The starting design was a nanobody (VHH) of 118 residues, seated against strands and loops of a bacterial DUF1905 domain-containing protein.

Target sequence: VLKMPQVVCSVGEIFPGMHCLWVPDETVNSFGKQKRVIATAAKLQWHCAFNKSKTHGYYIYLNKEKFKELNLKNGSKIKIDFKADTTDLQ

Starting nanobody: QVKLEESGGGLVQAGGSLRLSCAASGSTSGILIMGWFRQAPGKEREFVADIATESGYTYYADSVKGRFTIYRDNYKNTVYLQMNSLKPEDTAVYYCNAELLGYGIDYWGQGTQVTVSS

Computed backbone of the complex, before any changes:
């Protein structure tokens, strides 16, 4: 059985007011060079991408709308399923 | 889709100043972070400074803090790097970078040479 366990991500900010989810290095490395992903949390699903912080590890950016939809607070944790996003950019 | 054009590099004596400019054109609305990296011969590209395009918050590498200032012209999609108290170890090709965080796409300029003579 293929198992893709949920990933625990910490909620943070890359700059004040610019929210993100910090993603463990091993999770990002498991995707190789694939940066675009589809994230699923609870019943919400959205397109995003892994980014590398200058001072921290990897993260996905959360715009203000997504941050609200996920009802997040800085410093909390959230479980995310990631899968590769192989759709073309338009 | 995004083109970055750097200018302002050149030769300067130690202790001198230069201002680099980076103009972004094309589909720029998704750019959330702009910044500067540098690469000296035989070394890996290293972070210098960046700025959040909406808020203006900045980060600097320790090696340039207090000497370099990054800032943005809100009307021209242009970021600047003011480099003061230049040292020979600041010699490098300086690259502008723009990040589209939602897509995991970075755009890079062609680079501008900064040479600081002792």
């Amino acid at each position: 059985v293929l198992k893709m366990p949920q990933v625990v991500c910490s909620v943070g900010e890359i700059f004040p007011g610019m929210h993100c989810l910090w993603v463990p290095d091993e999770t990002v490395n498991s995707f190789g060079k694939q940066k675009r992903v589809i994230a699923t949390a609870a019943k919400l699903q959205w397109h995003c991408a892994f980014n590398k912080s200058k001072t921290h590890g990897y993260y996905i950016y959360l715009n203000k709308e997504k941050f609200k939809e996920l009802n997040l607070k800085n410093g909390s944790k959230i479980k995310i399923d990631f899968k590769a996003d192989t759709t073309d950019l338009q | 889709q995004v083109k970055l054009e750097e200018s302002g590099g050149g030769l300067v004596q130690a202790g001198g100043s230069l201002r680099l400019s980076c103009a972004a054109s094309g589909s720029t609305s998704g750019i959330l972070i702009m910044g500067w990296f540098r690469q000296a011969p035989g070394k890996e590209r290293e972070f210098v400074a960046d700025i959040a395009t909406e808020s203006g918050y900045t980060y600097y590498a320790d090696s340039v803090k207090g000497r370099f200032t990054i800032y943005r012209d809100n009307y021209k999609n242009t970021v600047y790097l003011q480099m003061n108290s230049l040292k020979p170890e600041d010699t490098a090709v300086y690259y502008c970078n723009a990040e589209l965080l939602g897509y995991g796409i970075d755009y890079w300029g062609q680079g501008t040479q900064v040479t600081v003579s002792s």

Every structure and outcome here reflects how a prediction model saw the interface, and none was measured in a laboratory. Residues are numbered sequentially along each chain, not by an antibody scheme.

The binder's I33 in CDR1 and A52, Y57 and Y59 in CDR2 gathered around target F15, with Y57 also touching target P16. Target K54 formed salt bridges with binder D50 and E99 and lay against framework residues F37 and F47. In CDR3, L101 made a backbone hydrogen bond to target N51 and nestled among the target's N51, Y59 and Y61. Binder L32 also met target Y61, while binder Y103 and I105 rested on target L89.

The first candidate, A52N in CDR2, ranked far worse than the starting design. Alanine had sat against target F15, and with asparagine the model could not place the binder reliably. A larger, polar amide was probably a poor fit beside that aromatic ring.

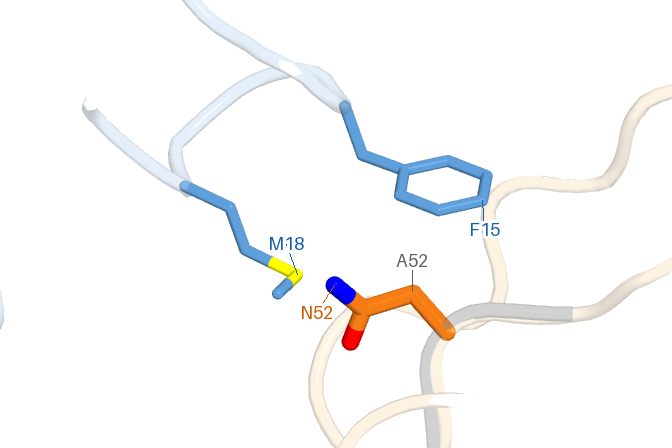
A52N laid onto the earlier design's pose, with the old side chain in gray, the new one in orange and target F15 and M18 in blue. The close-ups each come from a single predicted structure, whose polar contacts are dashed; the discussion ignores those that don't recur across predictions.

With A52H, predicted affinity decreased sharply. Histidine kept the contact with target F15 and added target M18, which binder L32, I33 and L101 now touched too. More contacts did not make a better design, perhaps because the ring disturbed a fit suited to a methyl group.

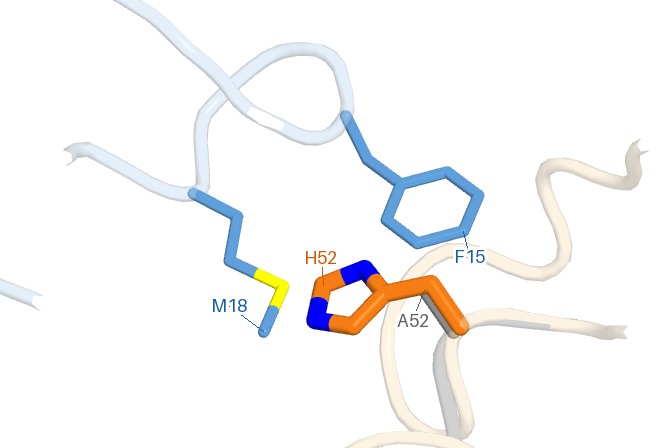
A52H beside target F15 and M18.

Y59H, in the binder's CDR2, ranked better and became the current lead. Histidine lay against target F15 just as tyrosine had. The smaller ring may have fitted more comfortably, but the contacts alone did not explain the gain.

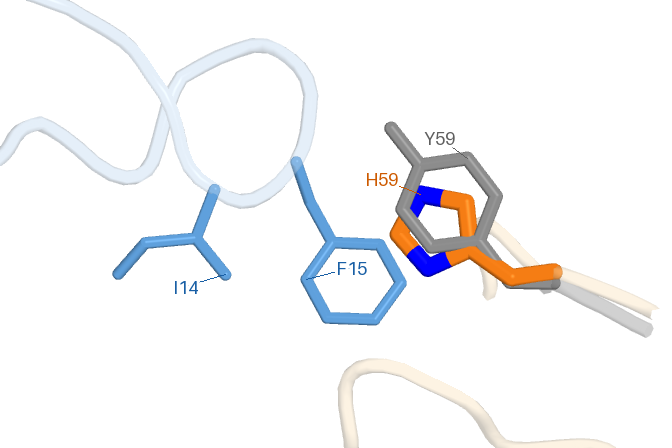
Binder substitution Y59H with target I14 and F15.

The CDR3 substitution L101Y was predicted to be strongly deleterious. Leucine had fitted among target N51, Y59 and Y61 while its backbone bonded to N51, whereas tyrosine left the binder without a dependable placement. Its long, rigid side chain may have been too much for that space.

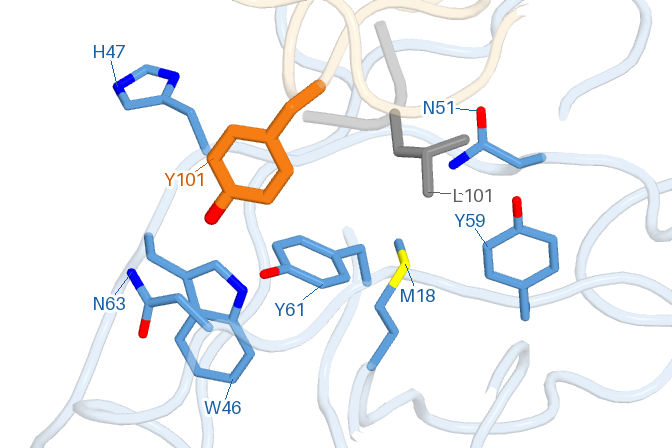
L101Y amid target residues including M18, N51, Y59 and Y61.

Next door in CDR3, G102E improved the modelled interface. Glycine had only grazed target C48 and A49, while glutamate lay against target Y61. Its methylene groups may have offered that ring a useful surface, and no salt bridge appeared. The current lead now carried Y59H and G102E.

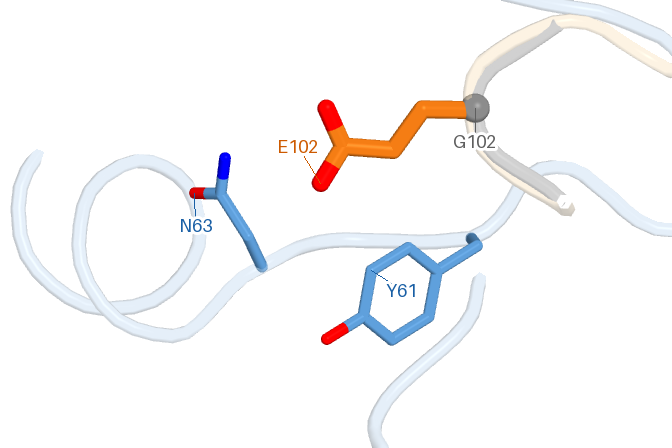
G102E near target Y61 and N63.

A52L ranked far worse than this lead. Leucine reached target M18 as well as F15, and other contacts appeared, including a hydrogen bond from binder E102 to target N63. However, binder F37 lost target K54 and binder Y57 lost target F15, suggesting that the added bulk shifted the nanobody on its site.

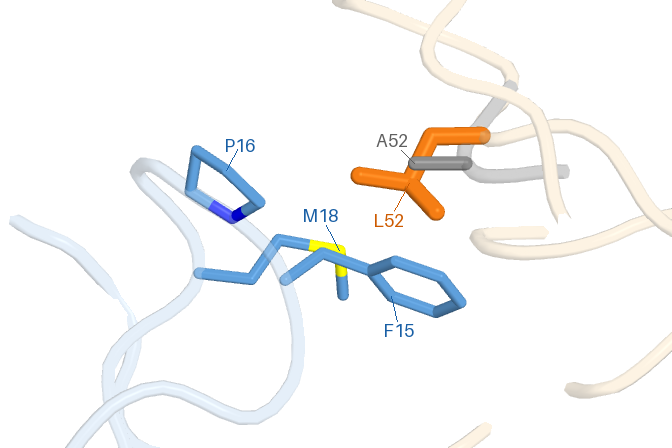
A52L with target F15, P16 and M18.

The L101E candidate was much less likely to bind, by the model. No trustworthy arrangement replaced the one in which leucine met target N51, Y59 and Y61. Burying a carboxylate among those residues would probably cost much of its hydration, with little in return.

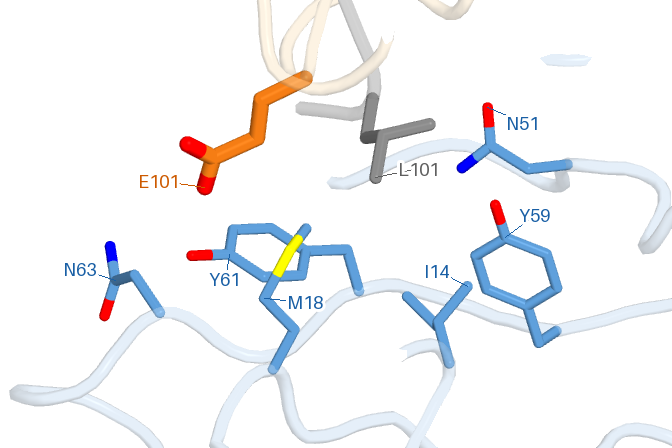
L101E laid onto the earlier design's pose, among target residues including N51, Y59 and Y61.

E102I was predicted to be neutral, so glutamate stayed. Where glutamate had rested on target Y61, isoleucine only brushed that residue and target C48 and A49. The earlier gain therefore seemed to require neither a negative charge nor close contact with Y61. Replacing a flexible glycine may have been what mattered.

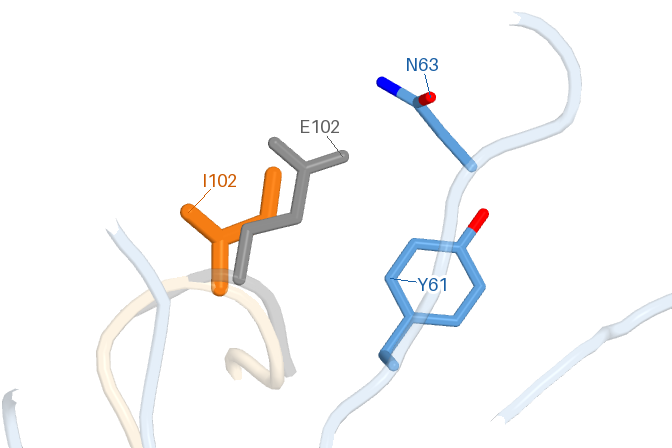
E102I near target Y61 and N63.

L101Y, now made in the lead carrying E102, caused the modelled interface to deteriorate severely. Once more, exchanging the leucine that sat among target N51, Y59 and Y61 left the binder's position uncertain. The new neighbor had apparently made tyrosine no easier to accommodate.

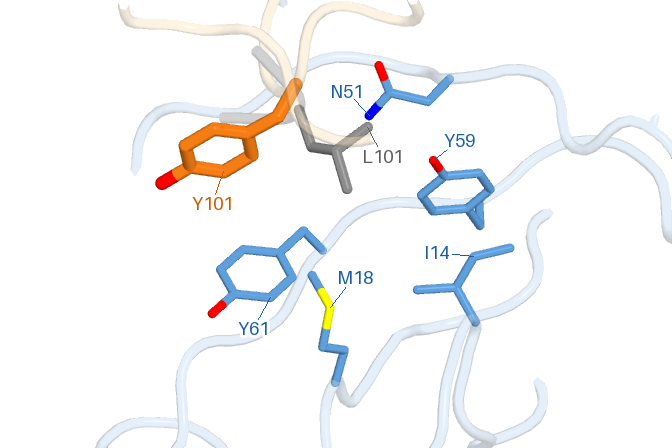
L101Y with target I14, M18, N51, Y59 and Y61.

For L101F, predicted affinity fell steeply. Phenylalanine gave no convincing complex in place of leucine's fit against target N51 and the two tyrosines. Since it lacks tyrosine's hydroxyl, the bulky, flat ring itself was the likely problem.

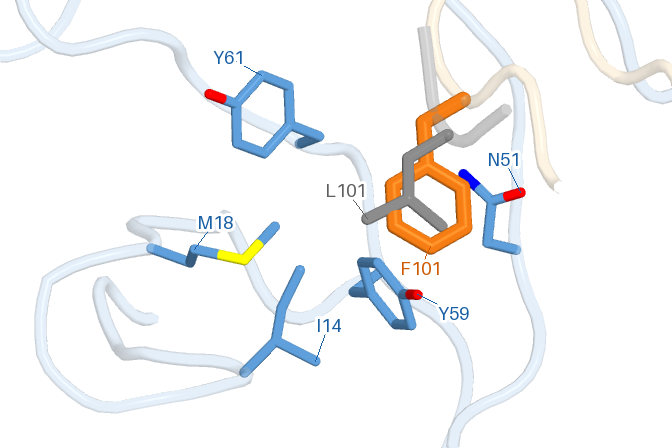
L101F with target I14, M18, N51, Y59 and Y61.

L101M ranked worse, though less drastically than the other substitutions at this position. Methionine preserved leucine's contacts and backbone hydrogen bond and extended to target I14 and M18. Binder L32 and I33 also reached target M18, and binder E102 bonded to target N63. A flexible hydrophobic chain could apparently adapt to the site, but leucine's compact, branched shape seemed to suit it better.

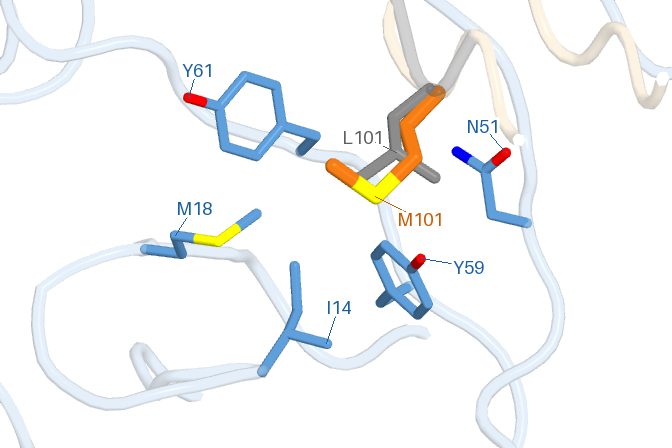
L101M with target I14, M18, N51, Y59 and Y61.

In CDR2, Y57W left predicted affinity essentially unchanged and was not carried forward. Tryptophan covered target F15 and P16 as tyrosine had, so the larger ring found no new partner.

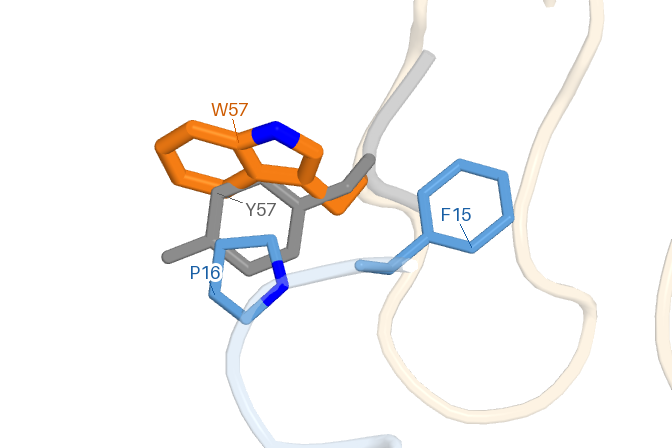
Y57W beside target F15 and P16.

The I51R candidate ranked level with the current lead, which kept its isoleucine. Either residue at this CDR2 position made only glancing contact with target F15, although neighboring binder D50 now touched that ring. So large a chemical change was probably tolerated because the side chain lay mostly outside the interface.

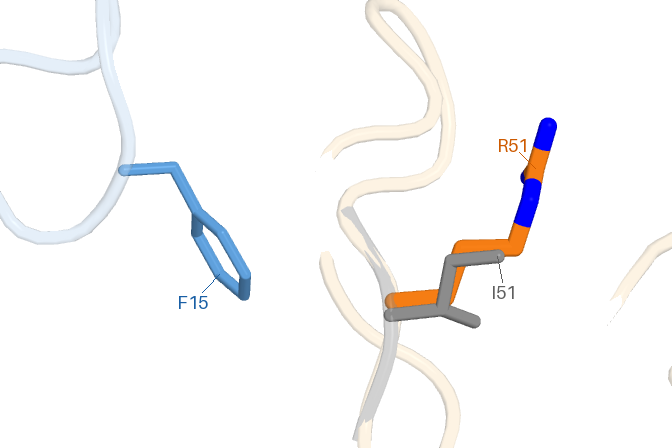
I51R and target F15.

Y57E was about as likely to bind as the lead, by the model, and tyrosine was retained. Glutamate still lay against target F15 and P16. With tyrosine, tryptophan and glutamate faring alike, this contact did not appear to need an aromatic ring.

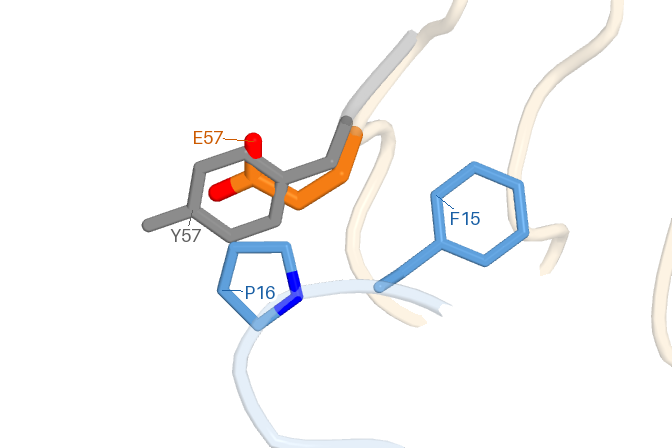
Y57E beside target F15 and P16.

G104Q, in CDR3, was predicted to be deleterious. Glycine had skimmed target K35, A49, F50 and N51. Glutamine made fuller contact with K35 and A49, and binder I105 gained contact with target L89. These additions may have come at the expense of a loop shape or close approach that glycine allowed.

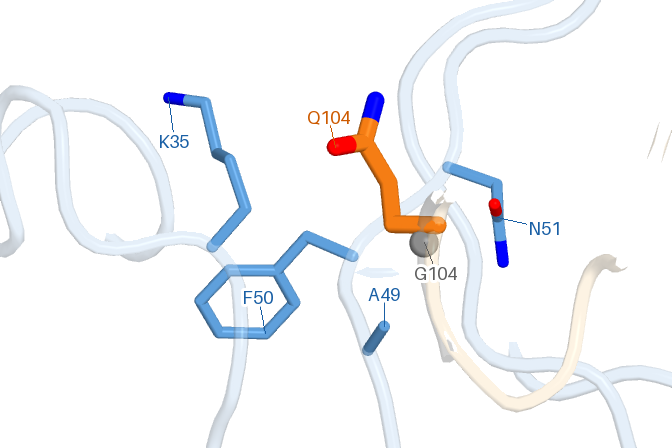
G104Q with target K35, A49, F50 and N51.

With G104R, the modelled interface deteriorated. In place of glycine's light touch, arginine leaned on target K35 and N51 and hydrogen-bonded to the backbone of target F50. Binder E102 and I105 picked up target N63 and L89, respectively, but binder F37 lost target K54. Repulsion from K35 was possible, yet uncharged glutamine had also ranked worse, making the loss of glycine the simpler explanation.

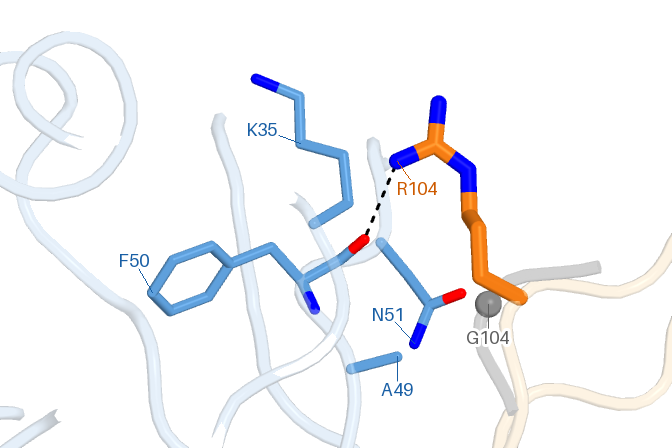
G104R with target K35, A49, F50 and N51.

A52H, this time alongside H59 and E102, decreased predicted affinity. As before, histidine added target M18 to alanine's contact with F15, and binder L32 and I33 also met M18. The penalty was milder than in the starting design, but the position still seemed to prefer a small residue.

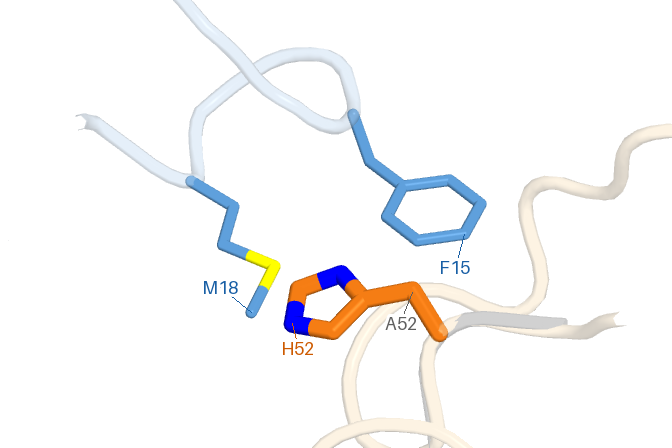
A52H next to target F15 and M18.

The CDR1 substitution I33W ranked far worse. Isoleucine had formed part of the cluster around target F15, and with tryptophan the model found no reliable way to seat the nanobody. The large indole probably overcrowded that cluster.

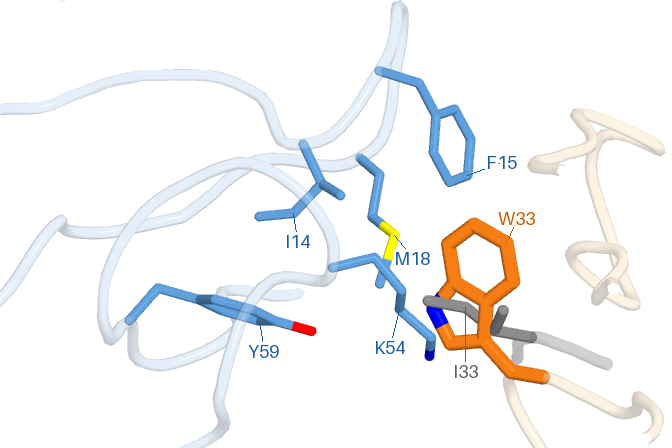
I33W with target I14, F15, M18, K54 and Y59.

The best design overall carried Y59H and G102E. It ranked far better than the start, and its interface was predicted with confidence. It retained the contacts around target F15, K54 and N51 and added binder E102 against target Y61, while the starting contacts with target L89 were absent.

Final nanobody: QVKLEESGGGLVQAGGSLRLSCAASGSTSGILIMGWFRQAPGKEREFVADIATESGYTHYADSVKGRFTIYRDNYKNTVYLQMNSLKPEDTAVYYCNAELLEYGIDYWGQGTQVTVSS

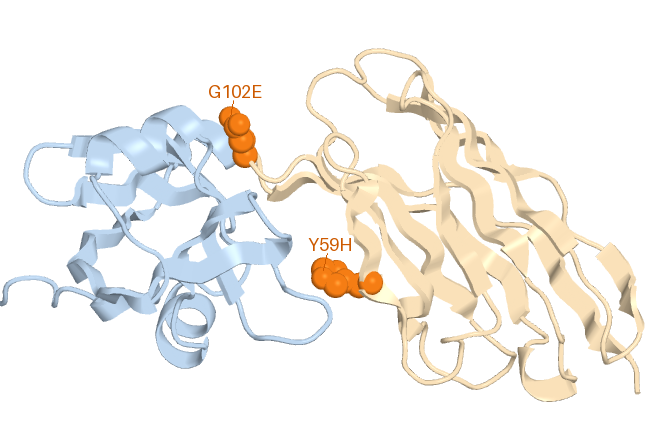
The final complex, with the target in pale blue, the binder in pale orange and the side chains changed by Y59H and G102E as orange spheres.

Against this target, the predictions favored a binder that fitted three features closely. Target F15 was best surrounded by an aliphatic I33, a small A52 and histidine in preference to tyrosine at binder position 59. The patch formed by target N51, Y59 and Y61 favored leucine at binder position 101, with its backbone hydrogen bond, flanked by binder L32 and E102. Target K54 was held by the binder's acidic D50 and E99 and aromatic F37 and F47, although no substitution tested those four.

Elsewhere on the binder, glutamate and isoleucine served about equally at 102, glycine was preferred at 104, and positions 51 and 57 tolerated the changes tried. The predictions argued against larger residues at 52, tryptophan at 33, long side chains at 104, and aromatic rings, glutamate or, less strongly, methionine at 101. Extra contact was not worth pursuing for its own sake: every candidate that gained contact with target M18 ranked worse.